# Mutational analysis of a minibinder against a YolD-like protein

The target is a YolD-like protein from Clostridia.

Target sequence: MPRADRASQFMPFAALKGFEEALAAKEKIIVPKVELSEDALEYLDFQINKLRVGDRVTVVYYEDDAYVKKTGMVTKINPQAGYLTVVTTDIGFEDIRDIQF

Starting binder sequence: SEVEMVLAKIKELKEKLKKTKDPEERLEILEQIEEYKSKLADMFIEAMERRGVKLTEEDKEILRAMNKEMKEEQLKIVAQLIKELQQ

In silico complex, binder last:
Amino acid sequence: MPRADRASQFMPFAALKGFEEALAAKEKIIVPKVELSEDALEYLDFQINKLRVGDRVTVVYYEDDAYVKKTGMVTKINPQAGYLTVVTTDIGFEDIRDIQF
Amino acid sequence: SEVEMVLAKIKELKEKLKKTKDPEERLEILEQIEEYKSKLADMFIEAMERRGVKLTEEDKEILRAMNKEMKEEQLKIVAQLIKELQQ
Repeated sequence: MPRADRASQFMPFAALKGFEEALAAKEKIIVPKVELSEDALEYLDFQINKLRVGDRVTVVYYEDDAYVKKTGMVTKINPQAGYLTVVTTDIGFEDIRDIQF
Repeated sequence: SEVEMVLAKIKELKEKLKKTKDPEERLEILEQIEEYKSKLADMFIEAMERRGVKLTEEDKEILRAMNKEMKEEQLKIVAQLIKELQQ
């Protein structure tokens, strides 16, 4: 039963009641992308500025109402267009939530 | 309570951040804020598991990641949920 996996990908960060009800209903929960706090944005900016083409990283990002991970080599960083590329995947800076070096 | 102490620490660190200009010192403070936000997420996870909610390791990782992005108002909601779960 993939109930826990589905809940972890689409569940809003929520009250216990909402979390248990979603699991019991086996329904997909669509969570709006939330605005990052100012401290989280500043921390992420430090991480992006440390990033170099050729680094092997894991990037946690928001895609299609879920948190997703991509691990691989950074092949492009385009600050003007606001994205970076891990292997062949383009990830907008605004969708990045964490970079694990 | 431990939950209230974690919230107070996050607030204290954010106030310190406002008074700090050196980028290396700001980074150290930001890393501490991240650690305390993750601690709050771990307390939430523990409270849910004590109530019988089954969470995978991926579920826990996602909850920690979500908690790191939260503003103070959202963190207070998480803290209140933890207290309700612990009762």

All structures and effects described here are computed rather than measured, with each effect resting on how a structure prediction model scores the interface.

(1) The first mutant changes binder Leu30 to Lys and Lys37 to Asp, both in helix 2, and is inferior by the score. In the parent sequence, the best design so far, Leu30 lies against target Asp39, Glu42, Tyr43 and Phe46, while Lys37 hydrogen-bonds to target Ser37 and forms a salt bridge with Asp39. The model cannot place the mutant reliably. Lost hydrophobic packing or repulsion between the aspartates could be responsible.

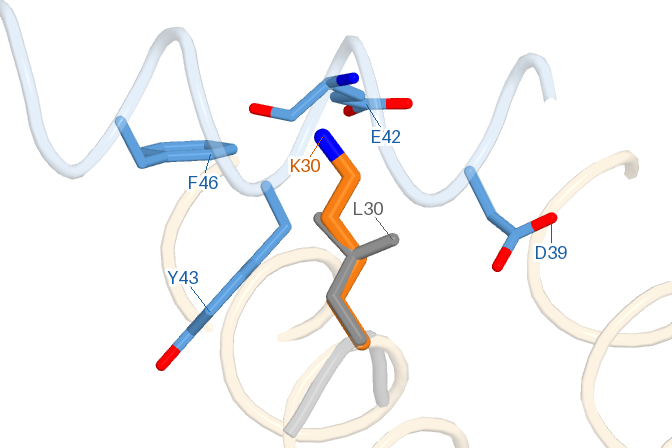
Leu30 to Lys, overlaid on the parent pose, with the old side chain gray, the new one orange and target Asp39, Glu42, Tyr43 and Phe46 blue. Only one of the repeated predictions is pictured each time, with dashes for its possible hydrogen bonds; the text goes by what most predictions agree on, which may be fewer bonds.

(2) With binder Asp59 to Gln, in helix 3, predicted affinity increases. The aspartate only grazes target Ser8, whereas glutamine rests against target Phe19 and Leu23. A longer, uncharged side chain probably suits this hydrophobic surface better than a carboxylate, which is costly to remove from water. Gln59 enters the parent sequence.

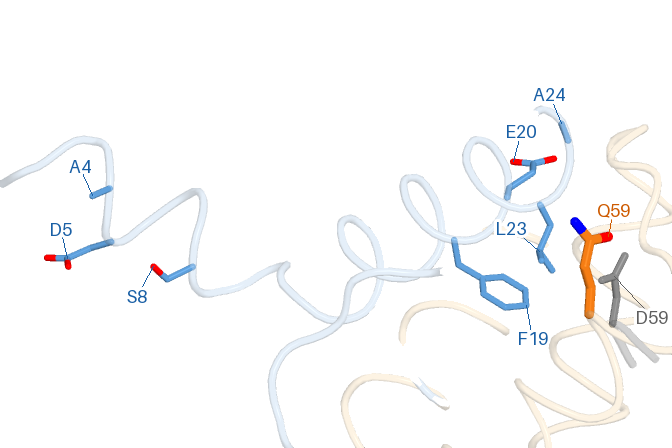
Asp59 to Gln, with target residues including Ser8, Phe19 and Leu23.

(3) Changing binder Leu81 to Ile, in helix 4, leaves the score essentially unchanged. Leucine touches target Phe13, while its β-branched isomer makes no consistent contact, which suggests that this particular packing contributes little. The parent sequence keeps leucine.

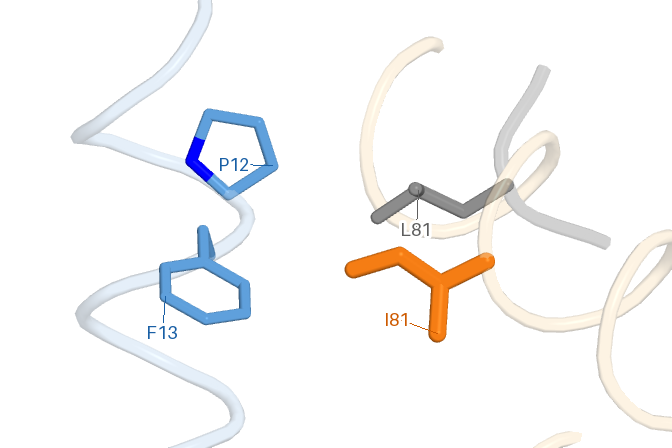
Leu81 to Ile, with target Pro12 and Phe13.

(4) Binder Leu30 to Lys, now made alone, has a strongly negative predicted effect. Leucine sits against the target helix bearing Tyr43 and Phe46, and no dependable bound arrangement emerges with lysine. Although target Asp39 and Glu42 might seem to invite a positive charge, the site appears to need nonpolar packing beside the aromatic rings.

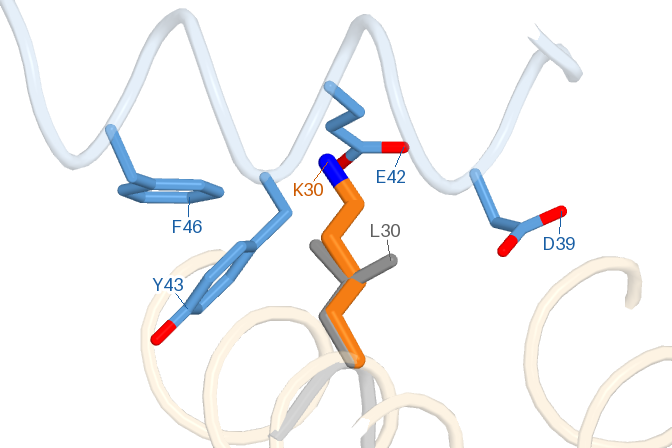
Leu30 to Lys, overlaid on the parent pose, with target Asp39, Glu42, Tyr43 and Phe46.

(5) The mutant carrying binder Arg26 to Gln, in helix 2, is less likely to bind, by the model. Arginine forms a salt bridge with target Glu42, which a neutral amide cannot reproduce. Loss of that charge pair is a plausible cause, although the mutant's position on the target is uncertain.

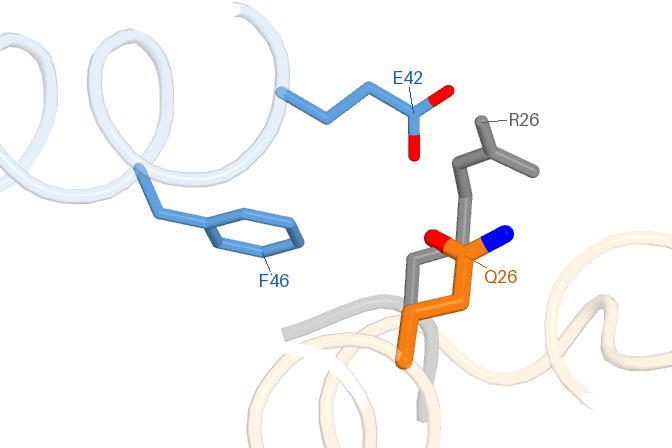
Arg26 to Gln, with target Glu42 and Phe46.

(6) On mutation of binder Lys37 to Phe, predicted affinity decreases sharply. The model settles on no convincing complex. A phenyl ring can supply neither lysine's hydrogen bond to target Ser37 nor its salt bridge with Asp39, so it is presumably a poor match for this polar site.

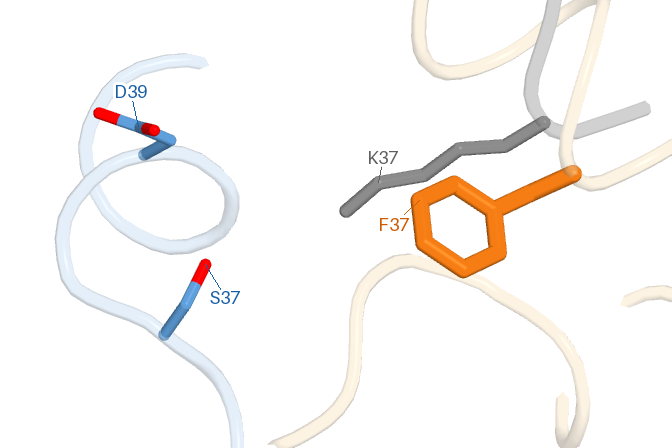
Lys37 to Phe, with target Ser37 and Asp39.

(7) Combining binder Leu30 to Lys with Lys71 to Ala gives a mutant that is far inferior by the score. Lys71, in the loop after helix 3, normally pairs with target Glu35 and touches Ser37; the mutant's contacts cannot be assigned with confidence. Since Leu30 to Lys is very damaging alone, the result says little about position 71.

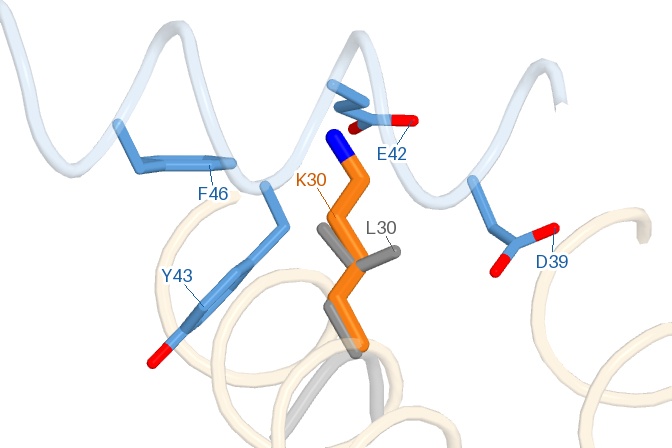
Leu30 to Lys in the double mutant, overlaid on the parent pose, with target Asp39, Glu42, Tyr43 and Phe46.

(8) For binder Lys37 to His together with Glu61 to Trp, the predicted effect is negative. In the parent sequence, Lys37 pairs with target Asp39, and Glu61, in helix 3, with target Lys69. Mostly neutral histidine and bulky tryptophan are unlikely to sustain these salt bridges, but the mutant has no reliable placement and the two effects cannot be separated.

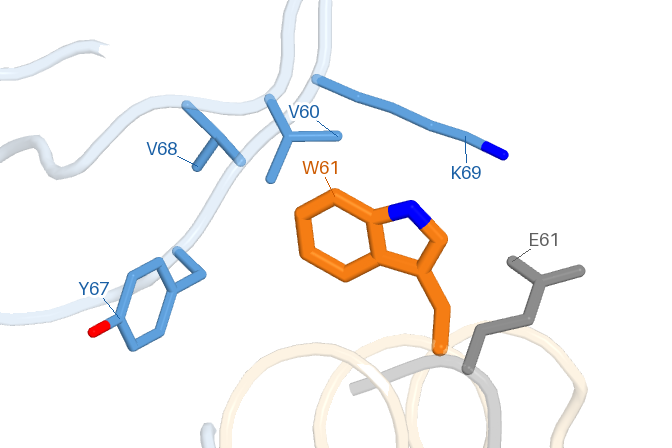
Glu61 to Trp, with target Val60, Tyr67, Val68 and Lys69.

(9) Binder Lys37 to Arg decreases predicted affinity. Arginine preserves the hydrogen bond to target Ser37 and the salt bridge with Asp39, but contacts shift elsewhere. Binder Glu69 loses its backbone hydrogen bond with target Ser37 and its contacts with Tyr67, and approaches the like-charged Asp98. The larger side chain may displace the neighbouring interface, at a cost that new packing against target Val60 and Ala40 does not repay.

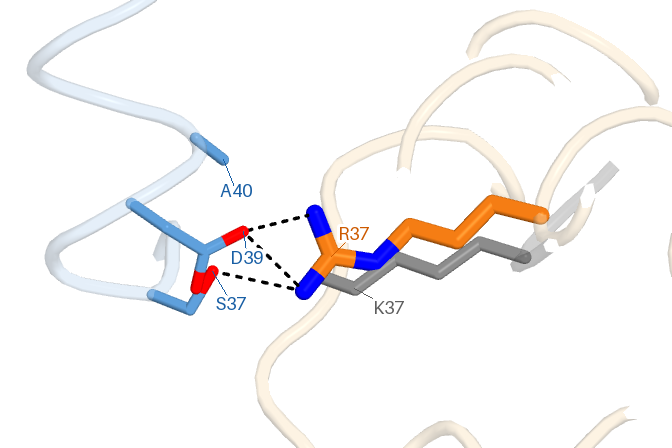
Lys37 to Arg, with target Ser37, Asp39 and Ala40.

(10) The predicted effect of binder Pro23 to Ala, in helix 2, is neutral. Both residues lie against target Phe46, so a small nonpolar side chain seems sufficient without the proline ring. The parent sequence still carries only Asp59 to Gln.

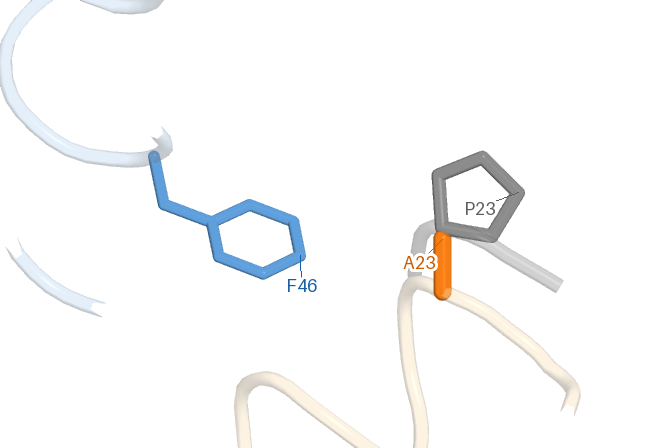
Pro23 to Ala, with target Phe46.

(11) With binder Asn67 to His and Leu81 to Tyr, the mutant is far superior by the score. Asn67, in helix 3, has no persistent partner, whereas histidine meets target Phe13, plausibly through favourable packing between rings. Tyr81 gives up leucine's contact with Phe13 without gaining a stable alternative. This comparison cannot apportion the gain, and both mutations enter the parent sequence.

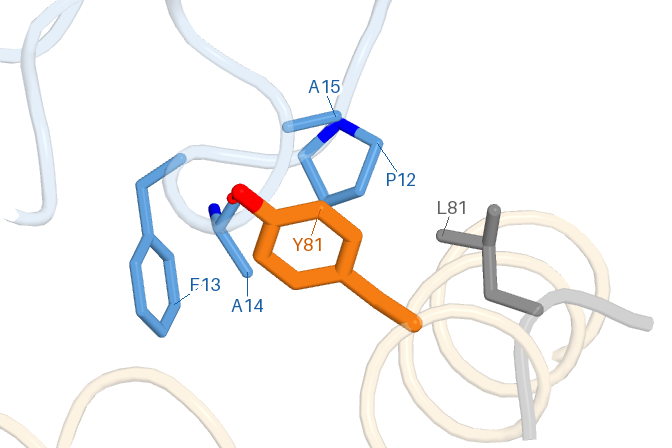
Leu81 to Tyr, with target Pro12, Phe13, Ala14 and Ala15.

(12) Reverting binder Tyr81 to Leu makes binding less likely, by the model. Leucine regains target Phe13 and binder Met48 picks up target Phe19, but binder His67 loses its contact with Phe13. Tyrosine therefore contributes in this background and is retained. It may act indirectly, by favouring an arrangement in which the histidine reaches Phe13.

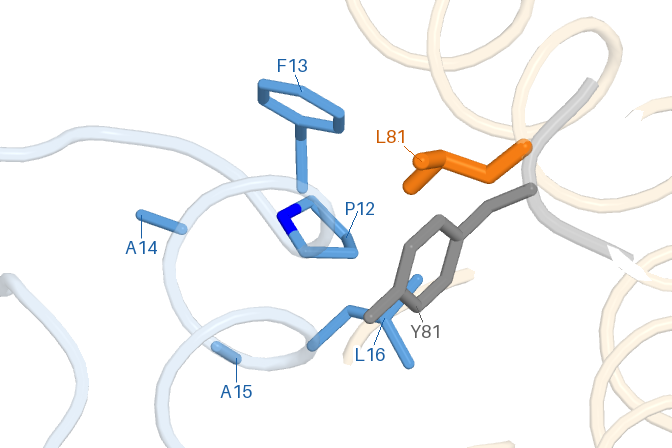
Tyr81 to Leu, with target Pro12 through Leu16.

(13) Binder Leu30 to Arg produces a large decrease in predicted affinity. As with lysine, the model finds no trustworthy way to dock the mutant. The agreement supports the inference that a long, charged side chain cannot replace leucine against target Tyr43 and Phe46, despite the adjacent acids.

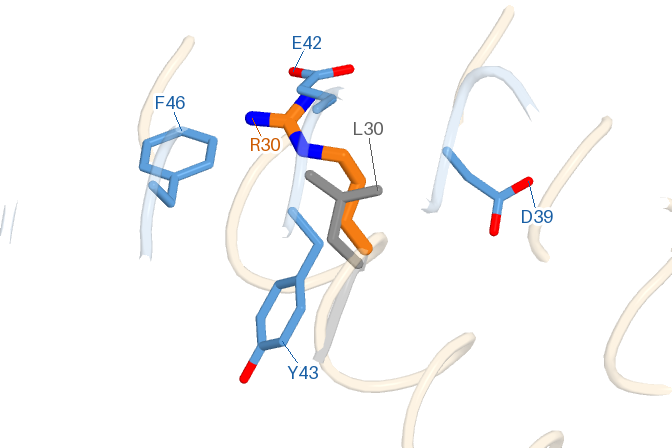
Leu30 to Arg, overlaid on the parent pose, with target Asp39, Glu42, Tyr43 and Phe46.

(14) The mutant with binder Ile62 to Phe, in helix 3, is much less likely to bind, by the model. Phenylalanine keeps isoleucine's contacts with target Ile29 and Tyr67 and adds Phe19 and Val31. However, binder Gln59 loses its hydrogen bond to the target Leu23 backbone, binder His67 leaves target Phe13, and binder Glu69 loses a backbone hydrogen bond to target Ser37. The ring probably gains its own packing by pushing its neighbours out of place.

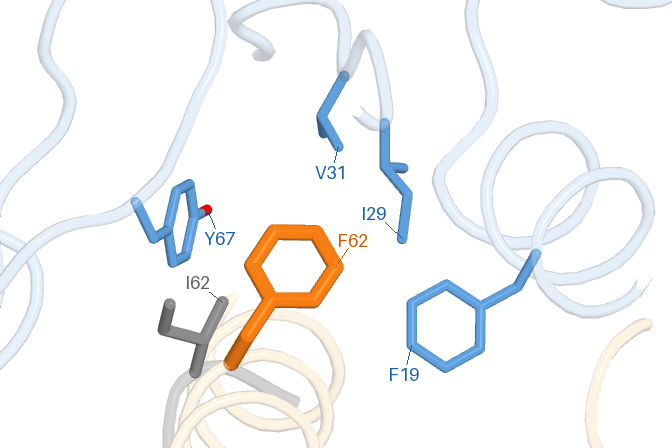
Ile62 to Phe, with target Phe19, Ile29, Val31 and Tyr67.

(15) Binder Glu69 to Ala, at the end of helix 3, has a positive predicted effect. Alanine forfeits a salt bridge with target Arg97 and a hydrogen bond to target Tyr67. It still touches target Leu36 and Arg97, adds Val34 and keeps the backbone-to-backbone hydrogen bond with Ser37. Elsewhere, binder Ile62 gains target Val68, and binder Glu34 is no longer close to the like-charged target Asp39. A small neutral residue may let the helix seat more comfortably. Ala69 joins the parent sequence.

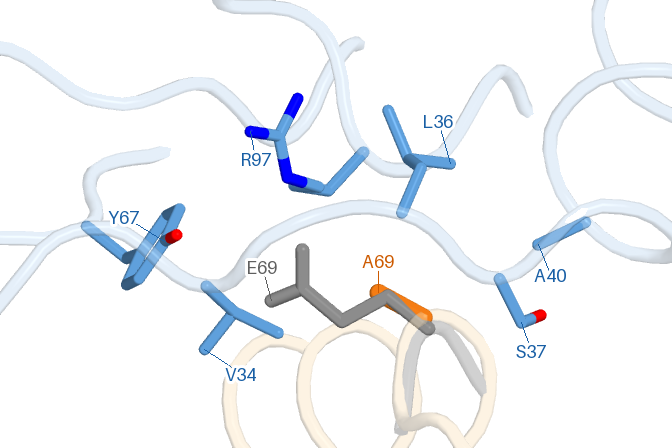
Glu69 to Ala, with target Val34, Leu36, Ser37, Ala40, Tyr67 and Arg97.

(16) After mutation of binder Val78 to Ile, in helix 4, predicted affinity is about the same. Valine touches target Pro12 and isoleucine makes no lasting contact, so this interaction appears dispensable. The mutation is not carried forward.

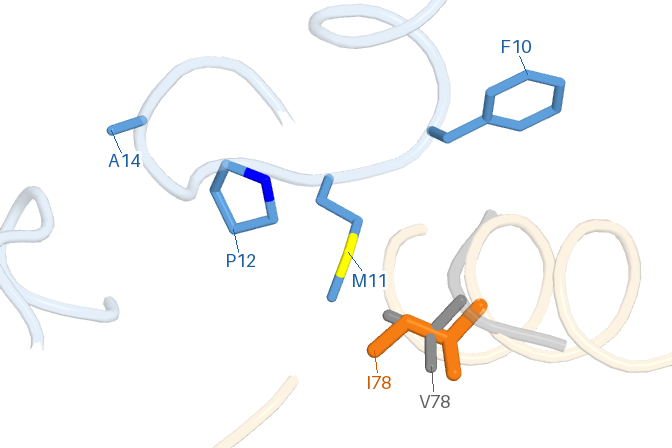
Val78 to Ile, with target Phe10, Met11, Pro12 and Ala14.

(17) Binder Ile77 to Val, also in helix 4, scores level with the parent sequence. Either side chain reaches target Pro12, suggesting that isoleucine's extra carbon adds little. Ile77 stays.

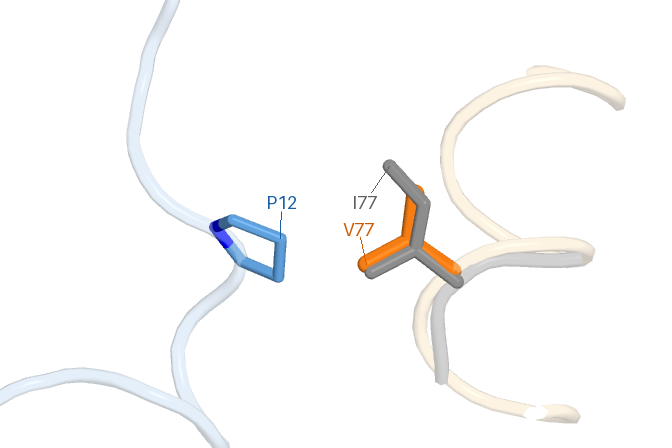
Ile77 to Val, with target Pro12.

(18) With binder Lys71 to Ser, the mutant is about as likely to bind, by the model. Serine lacks the salt bridge with target Glu35 and only brushes Ser37. Binder Met70 and Val78 gain target Phe10, binder Ile33 loses target Asp39, and binder Tyr81 exchanges a hydrogen bond it now makes to the target Ala14 backbone for contact with Pro12. These shifts may cancel, or the salt bridge may matter little. Lys71 is kept.

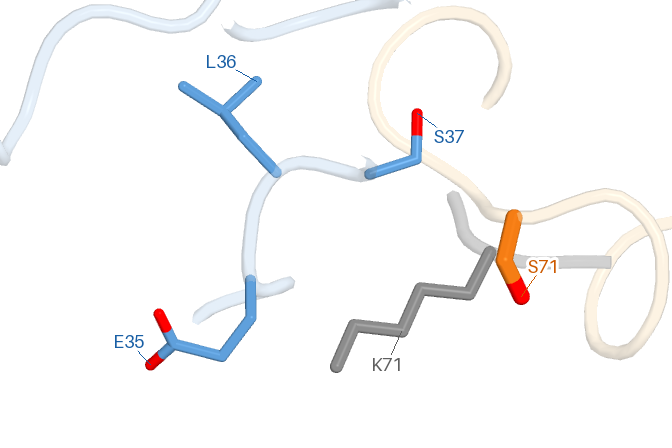
Lys71 to Ser, with target Glu35, Leu36 and Ser37.

(19) Binder Ala69 to Thr has no appreciable predicted effect. Threonine retains target Leu36, Arg97 and the backbone hydrogen bond with Ser37, but not Val34, while binder Gln59 and Ile62 lose packing against target Leu23 and Val68, respectively. The position seems to tolerate either small neutral residue, and the parent sequence keeps alanine.

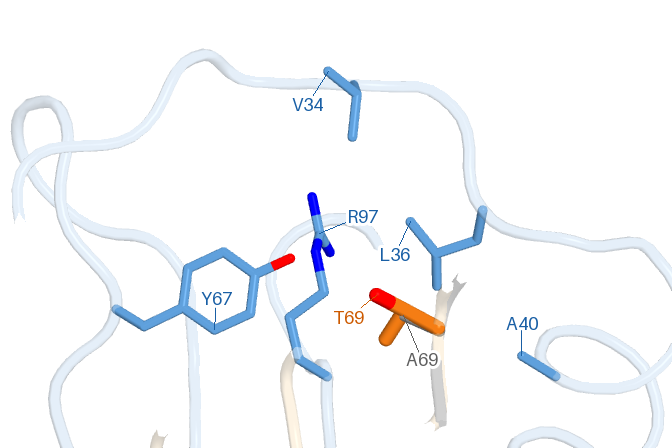
Ala69 to Thr, with target Val34, Leu36, Ala40, Tyr67 and Arg97.

The best design overall carries Asp59 to Gln, Asn67 to His, Glu69 to Ala and Leu81 to Tyr. It is far superior to the starting binder by the score, and its interface is predicted with confidence.

Final binder sequence: SEVEMVLAKIKELKEKLKKTKDPEERLEILEQIEEYKSKLADMFIEAMERRGVKLTEEQKEILRAMHKAMKEEQLKIVAQYIKELQQ

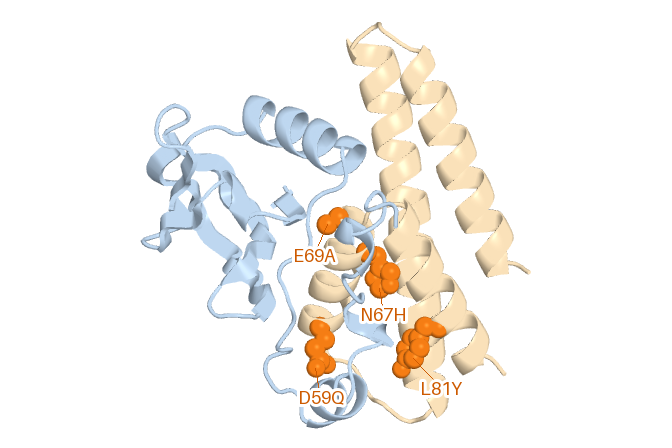
The final complex, with the target pale blue, the binder pale orange and side chains that differ from the start as orange spheres.

Along binder helix 2, the predictions favour a hydrophobic centre flanked by positive charges: Leu30 against target Tyr43 and Phe46, Arg26 paired with target Glu42, and Lys37 engaging target Ser37 and Asp39. In helix 3, they favour neutral Gln59 beside target Leu23, a moderately sized aliphatic residue at 62 against target Tyr67, and a small uncharged residue at 69 that preserves the backbone hydrogen bond with target Ser37. Binder His67 and Tyr81 are favoured together, near target Phe13 and Ala14. Binder positions 23, 71, 77 and 78 tolerate the substitutions examined.

By the model, the binder changes to avoid are a positive charge at 30, loss of the charge at 26, aromatic bulk at 62 and replacement of Lys37, even by arginine. Added packing or a salt bridge appears worthwhile on this target only when the surrounding interface can still fit.